Scientist: The target is the SWIRM domain of the Arabidopsis thaliana transcriptional adapter ADA2a: PRIYSGLDTWDVDGLLGADLLSETEKKMCNETRILPVHYLKMLDILTREIKKGQIKKKSDAYSFFKVEPSKVDRVYDMLVHKGIGDST

The starting design is a 92-residue minibinder: SIYGYHAVVKLMGKDEDGKYAYIAQIKDKDGNVAVLNIKSKEEYSRKEMMKMIKEGLKKYGKKEKTAKSVAKKIKKFLKEKYDLEVELEELN

The two are predicted to dock like this:
Amino acid sequence: PRIYSGLDTWDVDGLLGADLLSETEKKMCNETRILPVHYLKMLDILTREIKKGQIKKKSDAYSFFKVEPSKVDRVYDMLVHKGIGDST
Amino acid sequence: SIYGYHAVVKLMGKDEDGKYAYIAQIKDKDGNVAVLNIKSKEEYSRKEMMKMIKEGLKKYGKKEKTAKSVAKKIKKFLKEKYDLEVELEELN
């Protein structure tokens, strides 16, 4: 959401779900200003829809979320690094 | 926990108007999390803000059944009692 973009700092440490994230995932959440619980929910949705065949490429994912496509891209890329989904 | 709800709050920073921005998260027994975005002209510590949120949980948590429903009551409570700017975050 846009209300986070105007803040002078952003750090997800201490928020629910942050302790489940790797340092790379936390860095991505900090850069994109995505809450850890929202990120984890996005991963769950993406994983399920990829396995169902509803998402075959990054752009297929955009309609599942209300956030900007650039943020969806970042989460999708993270999922691919985890070995789920297709980078092609 | 209060009536099965677990709350976390963090001061996230200041906005361009100098207001202090907090994120409060309320987790219910089912694991669902509601998020409140809180802005304040005055700086409250994490403990002070947590105390205000817990006050709301004590008042409304027995009757409400979900994190979202109790968070809606706490939003109104914080606005009315403490004159805070509060919005419920949509997670989807």
């Amino acid at each position: 959401p846009r209300i986070y973009s105007g803040l002078d700092t952003w750090d997800v440490d201490g928020l629910l779900g942050a302790d489940l994230l790797s340092e790379t995932e936390k860095k991505m959440c900090n850069e994109t200003r995505i809450l850890p619980v929202h990120y984890l929910k996005m991963l769950d949705i993406l994983t399920r829809e990829i396995k169902k065949g509803q998402i075959k490429k990054k752009s297929d994912a955009y309609s599942f979320f209300k956030v900007e496509p650039s943020k969806v891209d970042r989460v999708y890329d993270m999922l691919v690094h985890k070995g789920i989904g297709d980078s092609t | 926990s209060i009536y099965g709800y677990h709350a976390v709050v963090k001061l996230m920073g200041k906005d361009e108007d100098g207001k202090y921005a907090y994120i409060a998260q309320i987790k219910d027994k089912d694991g669902n999390v509601a998020v409140l975005n809180i802005k304040s002209k005055e700086e409250y510590s994490r403990k002070e803000m947590m105390k205000m949120i817990k006050e709301g949980l004590k008042k409304y948590g027995k009757k409400e059944k979900t994190a979202k429903s109790v968070a809606k009551k706490i939003k109104k409570f914080l606005k009315e009692k403490y004159d805070l700017e509060v919005e419920l975050e949509e997670l989807n």

Where do they meet?

Colleague: Three binder strands cover a largely hydrophobic patch, including target Y4, L7, W10, L15, L16 and L35. The first strand also hydrogen-bonds along the target loop from D8 to D13, and the binder's tail reaches target P1, H38, K41 and K66. All structures and outcomes here are computed predictions, with nothing measured in a lab.

Scientist: Round 1 changes the binder's K to H at position 10. What does the lysine do?

Colleague: From the first strand, it hydrogen-bonds to the backbone of target D11 and D13 and rests against D13 and L15. The substitution is predicted to diminish binding greatly. Histidine keeps target D11 and L15 but loses D13, perhaps because it lacks lysine's reach.

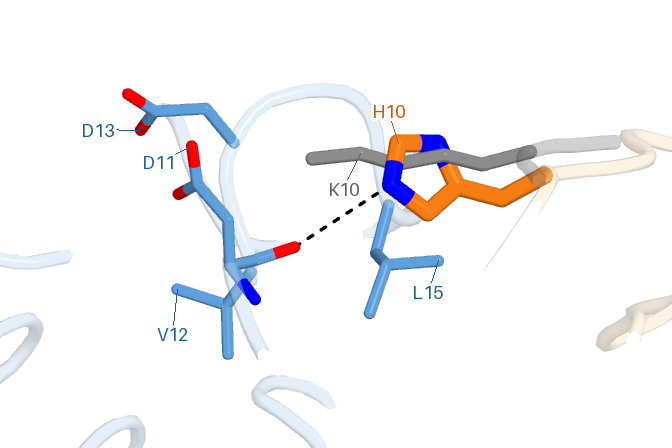
K to H at position 10, with the old side chain gray, the new one orange, and target D11, V12, D13 and L15 blue. Each close-up shows one of several predicted models, with close polar atoms joined by dashes; some don't hold up in repeat predictions, and the text doesn't count them.

Scientist: What about V to W at position 35?

Colleague: This third-strand valine sits against target L35. Tryptophan comes out far behind in the prediction. No reliable bound arrangement emerges, so crowding by the large ring is only a guess.

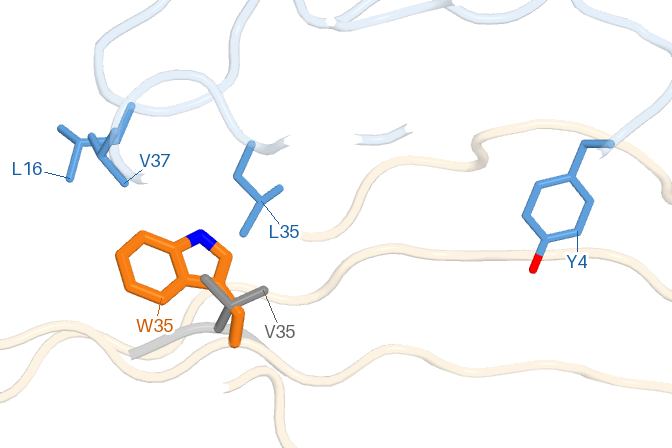
V to W at position 35, with target Y4, L16, L35 and V37.

Scientist: Round 3 is Q to E at position 25.

Colleague: The glutamine, on the second strand, touches target L15 and L16 and hydrogen-bonds to the L16 backbone. Glutamate is expected to enhance affinity greatly, and this design becomes the incumbent, the one that new substitutions build on. The local contacts stay the same, while binder N92 gains a backbone hydrogen bond with target K66. That hardly explains so large an effect.

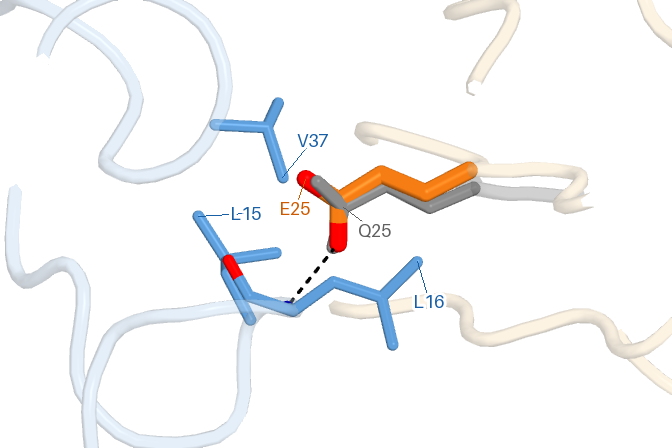
Q to E at position 25, with target L15, L16 and V37.

Scientist: And N to Y at position 37?

Colleague: This third-strand asparagine lies against target I3 and Y4, hydrogen-bonding to the latter. Tyrosine comes out behind the incumbent in the prediction. It adds contacts with target P1 and L35, but binder K14 loses its hydrogen bonds to target D8. The bulkier ring may disturb the fit of the first strand.

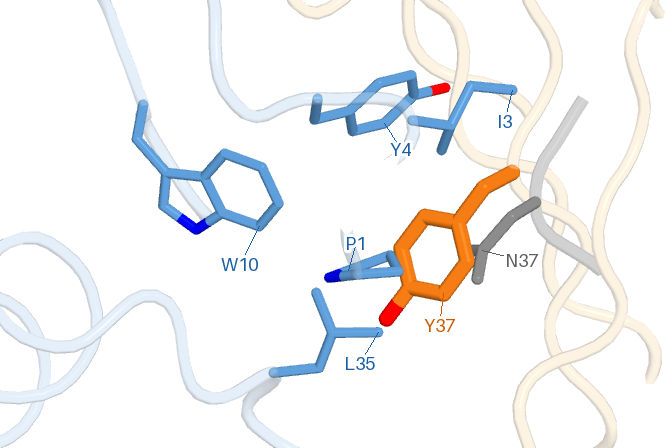
N to Y at position 37, with target P1, I3, Y4, W10 and L35.

Scientist: Round 5 pairs K to N at position 14 with N to R at position 37.

Colleague: Binder K14, on the first strand, bonds through its backbone to target D8, while N37 meets target I3 and Y4. The pair is expected to reduce affinity sharply. N14 turns to target Y4, R37 only grazes target W10, R33 and L35, and binder M12 loses its bond to target T9. The hold on the loop seems to slip, though either substitution could be responsible.

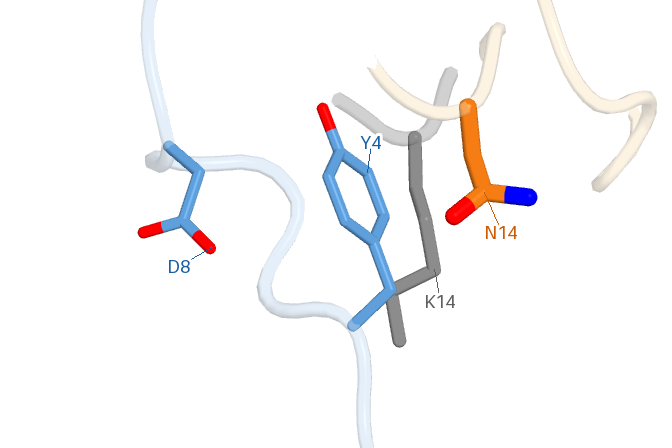
K to N at position 14, with target Y4 and D8.

Scientist: How does K to I at position 10 fare?

Colleague: In the incumbent, the lysine still bonds to the backbone of target D11 and D13 and touches L15. Isoleucine is predicted to diminish binding severely. The binder cannot be placed with confidence, plausibly because a hydrocarbon side chain cannot supply those hydrogen bonds.

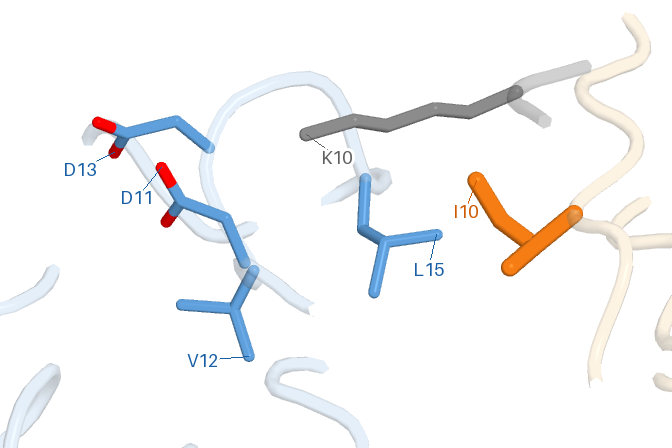
K to I at position 10, with target D11, V12, D13 and L15.

Scientist: Round 7 combines H to I at position 6, E to F at position 48 and E to Q at position 89.

Colleague: Binder H6, on the first strand, brushes target L16; E48, in the first helix, has no lasting target contact; and E89, in the tail, touches target P1. The result is about level in the prediction, so the incumbent stays. I6 and F48 make no stable target contact. Q89 keeps target P1 and hydrogen-bonds to Y4, while binder L91 loses its bond to target K41. These changes may be minor or may cancel.

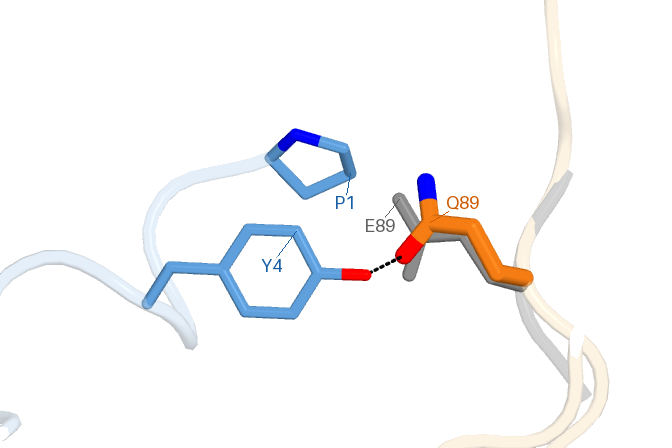
E to Q at position 89, with target P1 and Y4.

Scientist: What of K to H at position 10 together with L to T at position 91?

Colleague: Binder K10 holds the target loop, and L91, in the tail, leans on target H38 and bonds through its backbone to target K41. This design comes out far behind in the prediction. It docks differently, with H10 against target K41, D44 and I45, and T91 disengaged. Altering both anchors probably undermines the original arrangement.

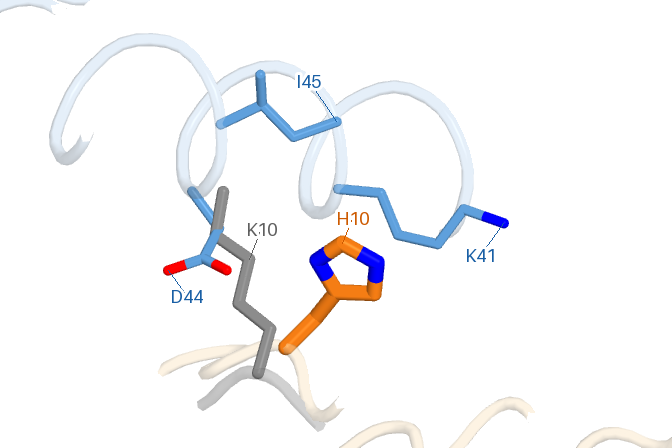
K to H at position 10, with the old binder overlaid on the new pose beside target K41, D44 and I45.

Scientist: Round 9 is M to L at position 12.

Colleague: This first-strand methionine nestles against target W10 and L15, and its backbone bonds to target T9. Leucine is expected to reduce affinity. It touches target Y4, L7 and W10, and the strand's bonds to target T9 and D8 disappear. A branched side chain may fit less well here than flexible methionine.

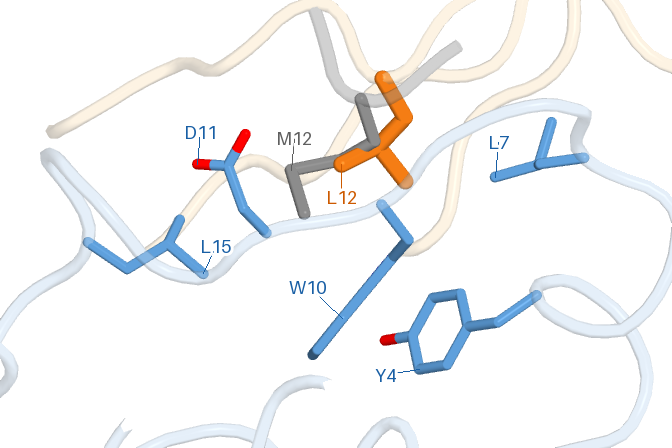
M to L at position 12, with target Y4, L7, W10, D11 and L15.

Scientist: And M to K at position 12 with K to Y at position 14?

Colleague: The original residues tie the strand's backbone to target T9 and D8. Replacing both is predicted to diminish binding greatly. K12 keeps target T9 and W10, but Y14 moves to target R2, I3 and S5. The binder shifts and its second strand loses hydrophobic contacts, a likely cost that cannot be assigned to either substitution alone.

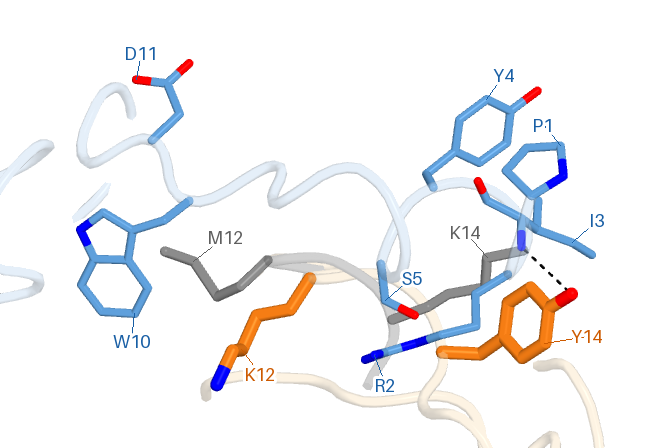
M to K at position 12 and K to Y at position 14, with target P1 through S5, W10 and D11.

Scientist: Round 11 tries K to H at position 10 alone, now with binder E25 present.

Colleague: The lysine bridges the backbone of target D11 and D13 as before. Histidine again comes out far behind in the prediction. It bonds to the backbone of target G14 instead, and first-strand bonds to target T9 and D8 are lost, suggesting that lysine helps align the strand with the loop.

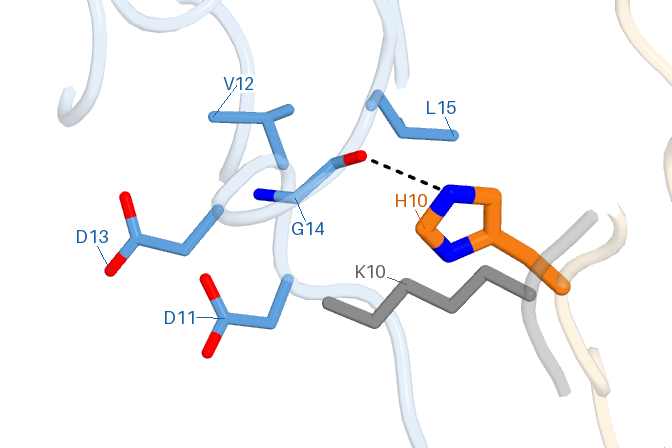
K to H at position 10, with target D11 through L15.

Scientist: Next come E to K at position 16, S to D at position 69 and E to D at position 90.

Colleague: Binder E16, in a loop, skims target G6; S69, in the second helix, has no persistent target contact; and E90, in the tail, grazes target H38. The trio is predicted to boost binding slightly and becomes the incumbent. K16 and D69 add no contacts, but D90 forms a salt bridge with target K66, while binder L91 loses its bond to target K41. The charge pair may explain the gain, though it is not tested alone.

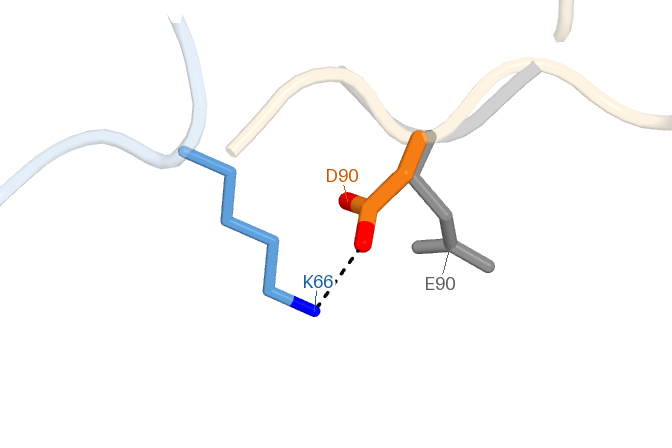
E to D at position 90, with target K66.

Scientist: What happens with L to Y at position 91?

Colleague: The leucine rests on target H38. Tyrosine is expected to reduce affinity. It keeps target H38 and reaches P1, but binder K10 loses target L15, I23 loses target L35, and E89 loses a hydrogen bond to target Y4. Accommodating the ring may loosen the fit elsewhere.

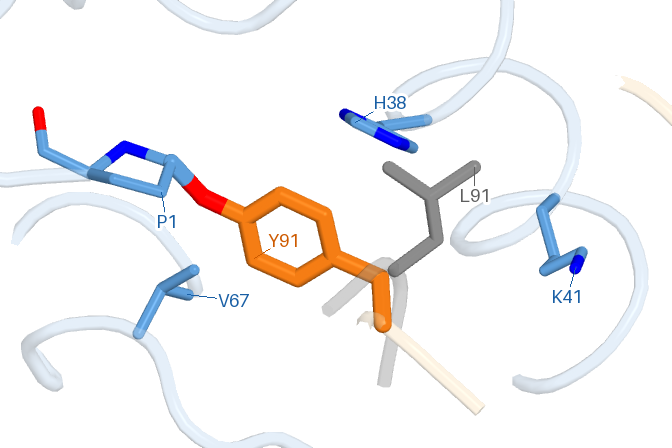
L to Y at position 91, with target P1, H38, K41 and V67.

Scientist: Round 14 joins D to E at position 90 with L to Y at position 91.

Colleague: Binder D90 pairs with target K66, and L91 touches target H38. The combination comes out behind in the prediction. Y91 meets target V37 and H38, E90 finds no regular partner, and binder N92 loses its backbone bond with target K66. The longer acid apparently does not rescue the tyrosine.

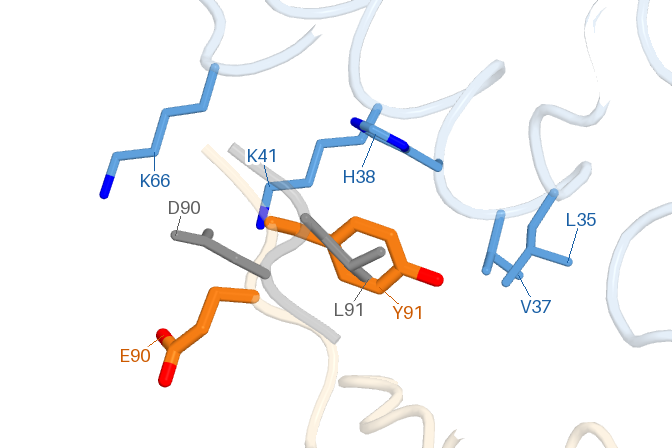
D to E at position 90 and L to Y at position 91, with target L35, V37, H38, K41 and K66.

Scientist: How about K to N at position 10?

Colleague: The lysine has its usual backbone partners, target D11 and D13. Asparagine is predicted to diminish binding. It still touches target L15 but bonds to the G14 backbone instead. As with histidine and isoleucine, the likely shortfall is the absence of a long side chain with a positive, hydrogen-donating tip.

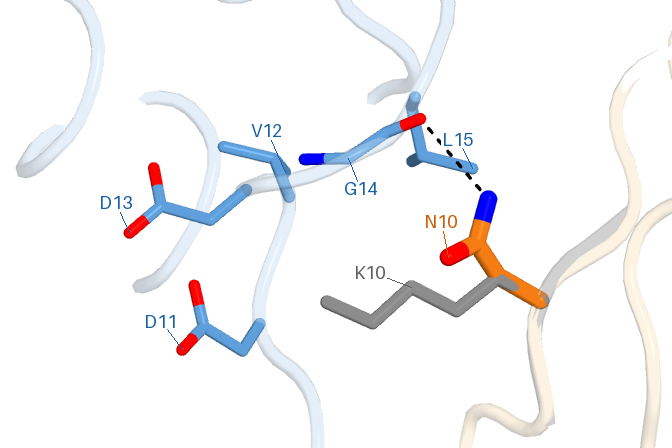
K to N at position 10, with target D11 through L15.

Scientist: Round 16 brings A to K at position 21 and E to Y at position 48.

Colleague: Binder A21, on the second strand, touches target L7, while E48 has no stable target partner. The pair is expected to reduce affinity greatly. Y48 also makes no lasting contact, but K21 lands near target R2 and R33, and binder K14 loses its bonds to target D8. Repulsion between positive charges is plausible, though the lysine's effect is not isolated.

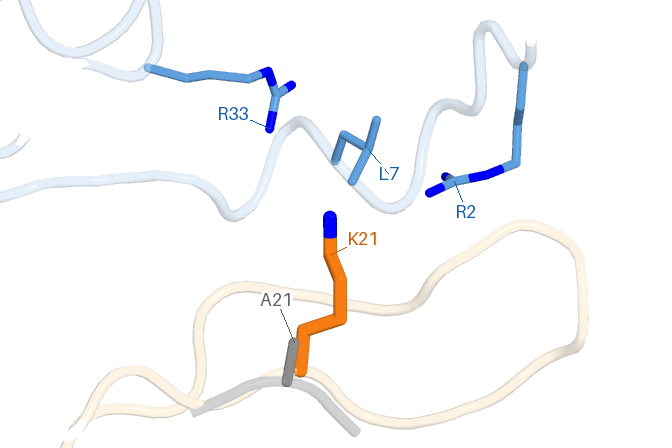
A to K at position 21, with target R2, L7 and R33.

Scientist: And A to V at position 21 with R to K at position 46?

Colleague: The alanine touches target L7, and binder R46, in the first helix, has no consistent target contact. This design comes out ahead in the prediction and becomes the incumbent. V21 keeps target L7 and K46 stays unengaged. Binder E89 gains packing against target Y4, while N37 loses its hydrogen bond to that tyrosine. Valine may fill the hydrophobic space better, but the two substitutions are not separated.

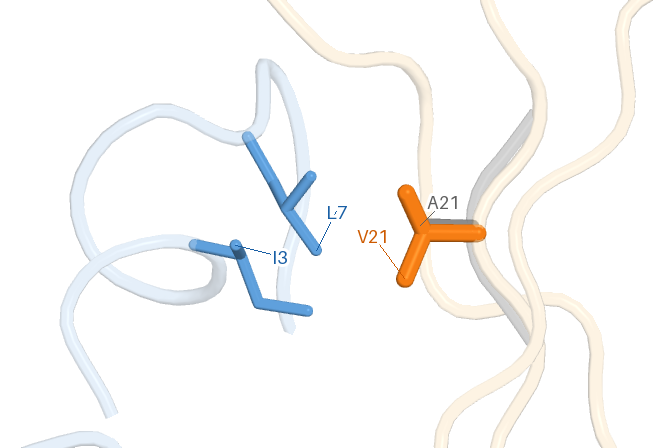
A to V at position 21, with target I3 and L7.

Scientist: Which design is best overall?

Colleague: The one from round 17: SIYGYHAVVKLMGKDKDGKYVYIAEIKDKDGNVAVLNIKSKEEYSKKEMMKMIKEGLKKYGKKEKTAKDVAKKIKKFLKEKYDLEVELEDLN

It carries E to K at position 16, A to V at position 21, Q to E at position 25, R to K at position 46, S to D at position 69 and E to D at position 90. It comes out far ahead of the start in the prediction, with a confidently modelled interface.

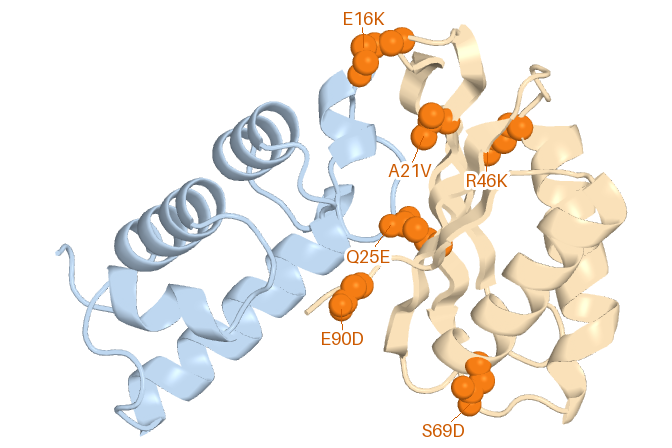
The whole final complex, with the target pale blue, the binder pale orange and side chains that differ from the start as orange spheres.

Scientist: So what does this target want from a binder?

Colleague: The predictions favor a first strand fastened to the target loop, with lysine at position 10 reaching the backbone of target D11 and D13, methionine at 12 against target W10 and L15, and backbone bonds from positions 12 and 14 to target T9 and D8. Beside it, binder V8, V21, I23, V33 and V35 cover the hydrophobic patch with modest aliphatic side chains. Glutamate at 25 gives the clearest single gain, for uncertain reasons. In the tail, the predictions favor leucine at 91 against target H38 and, more tentatively, aspartate at 90 beside target K66.

They disfavor replacing binder K10, leucine at 12, large aromatic rings at 35, 37 or 91, and probably a positive charge at 21 near the target's arginines. New local contacts tend not to pay when the first strand loses its hydrogen bonds to the loop.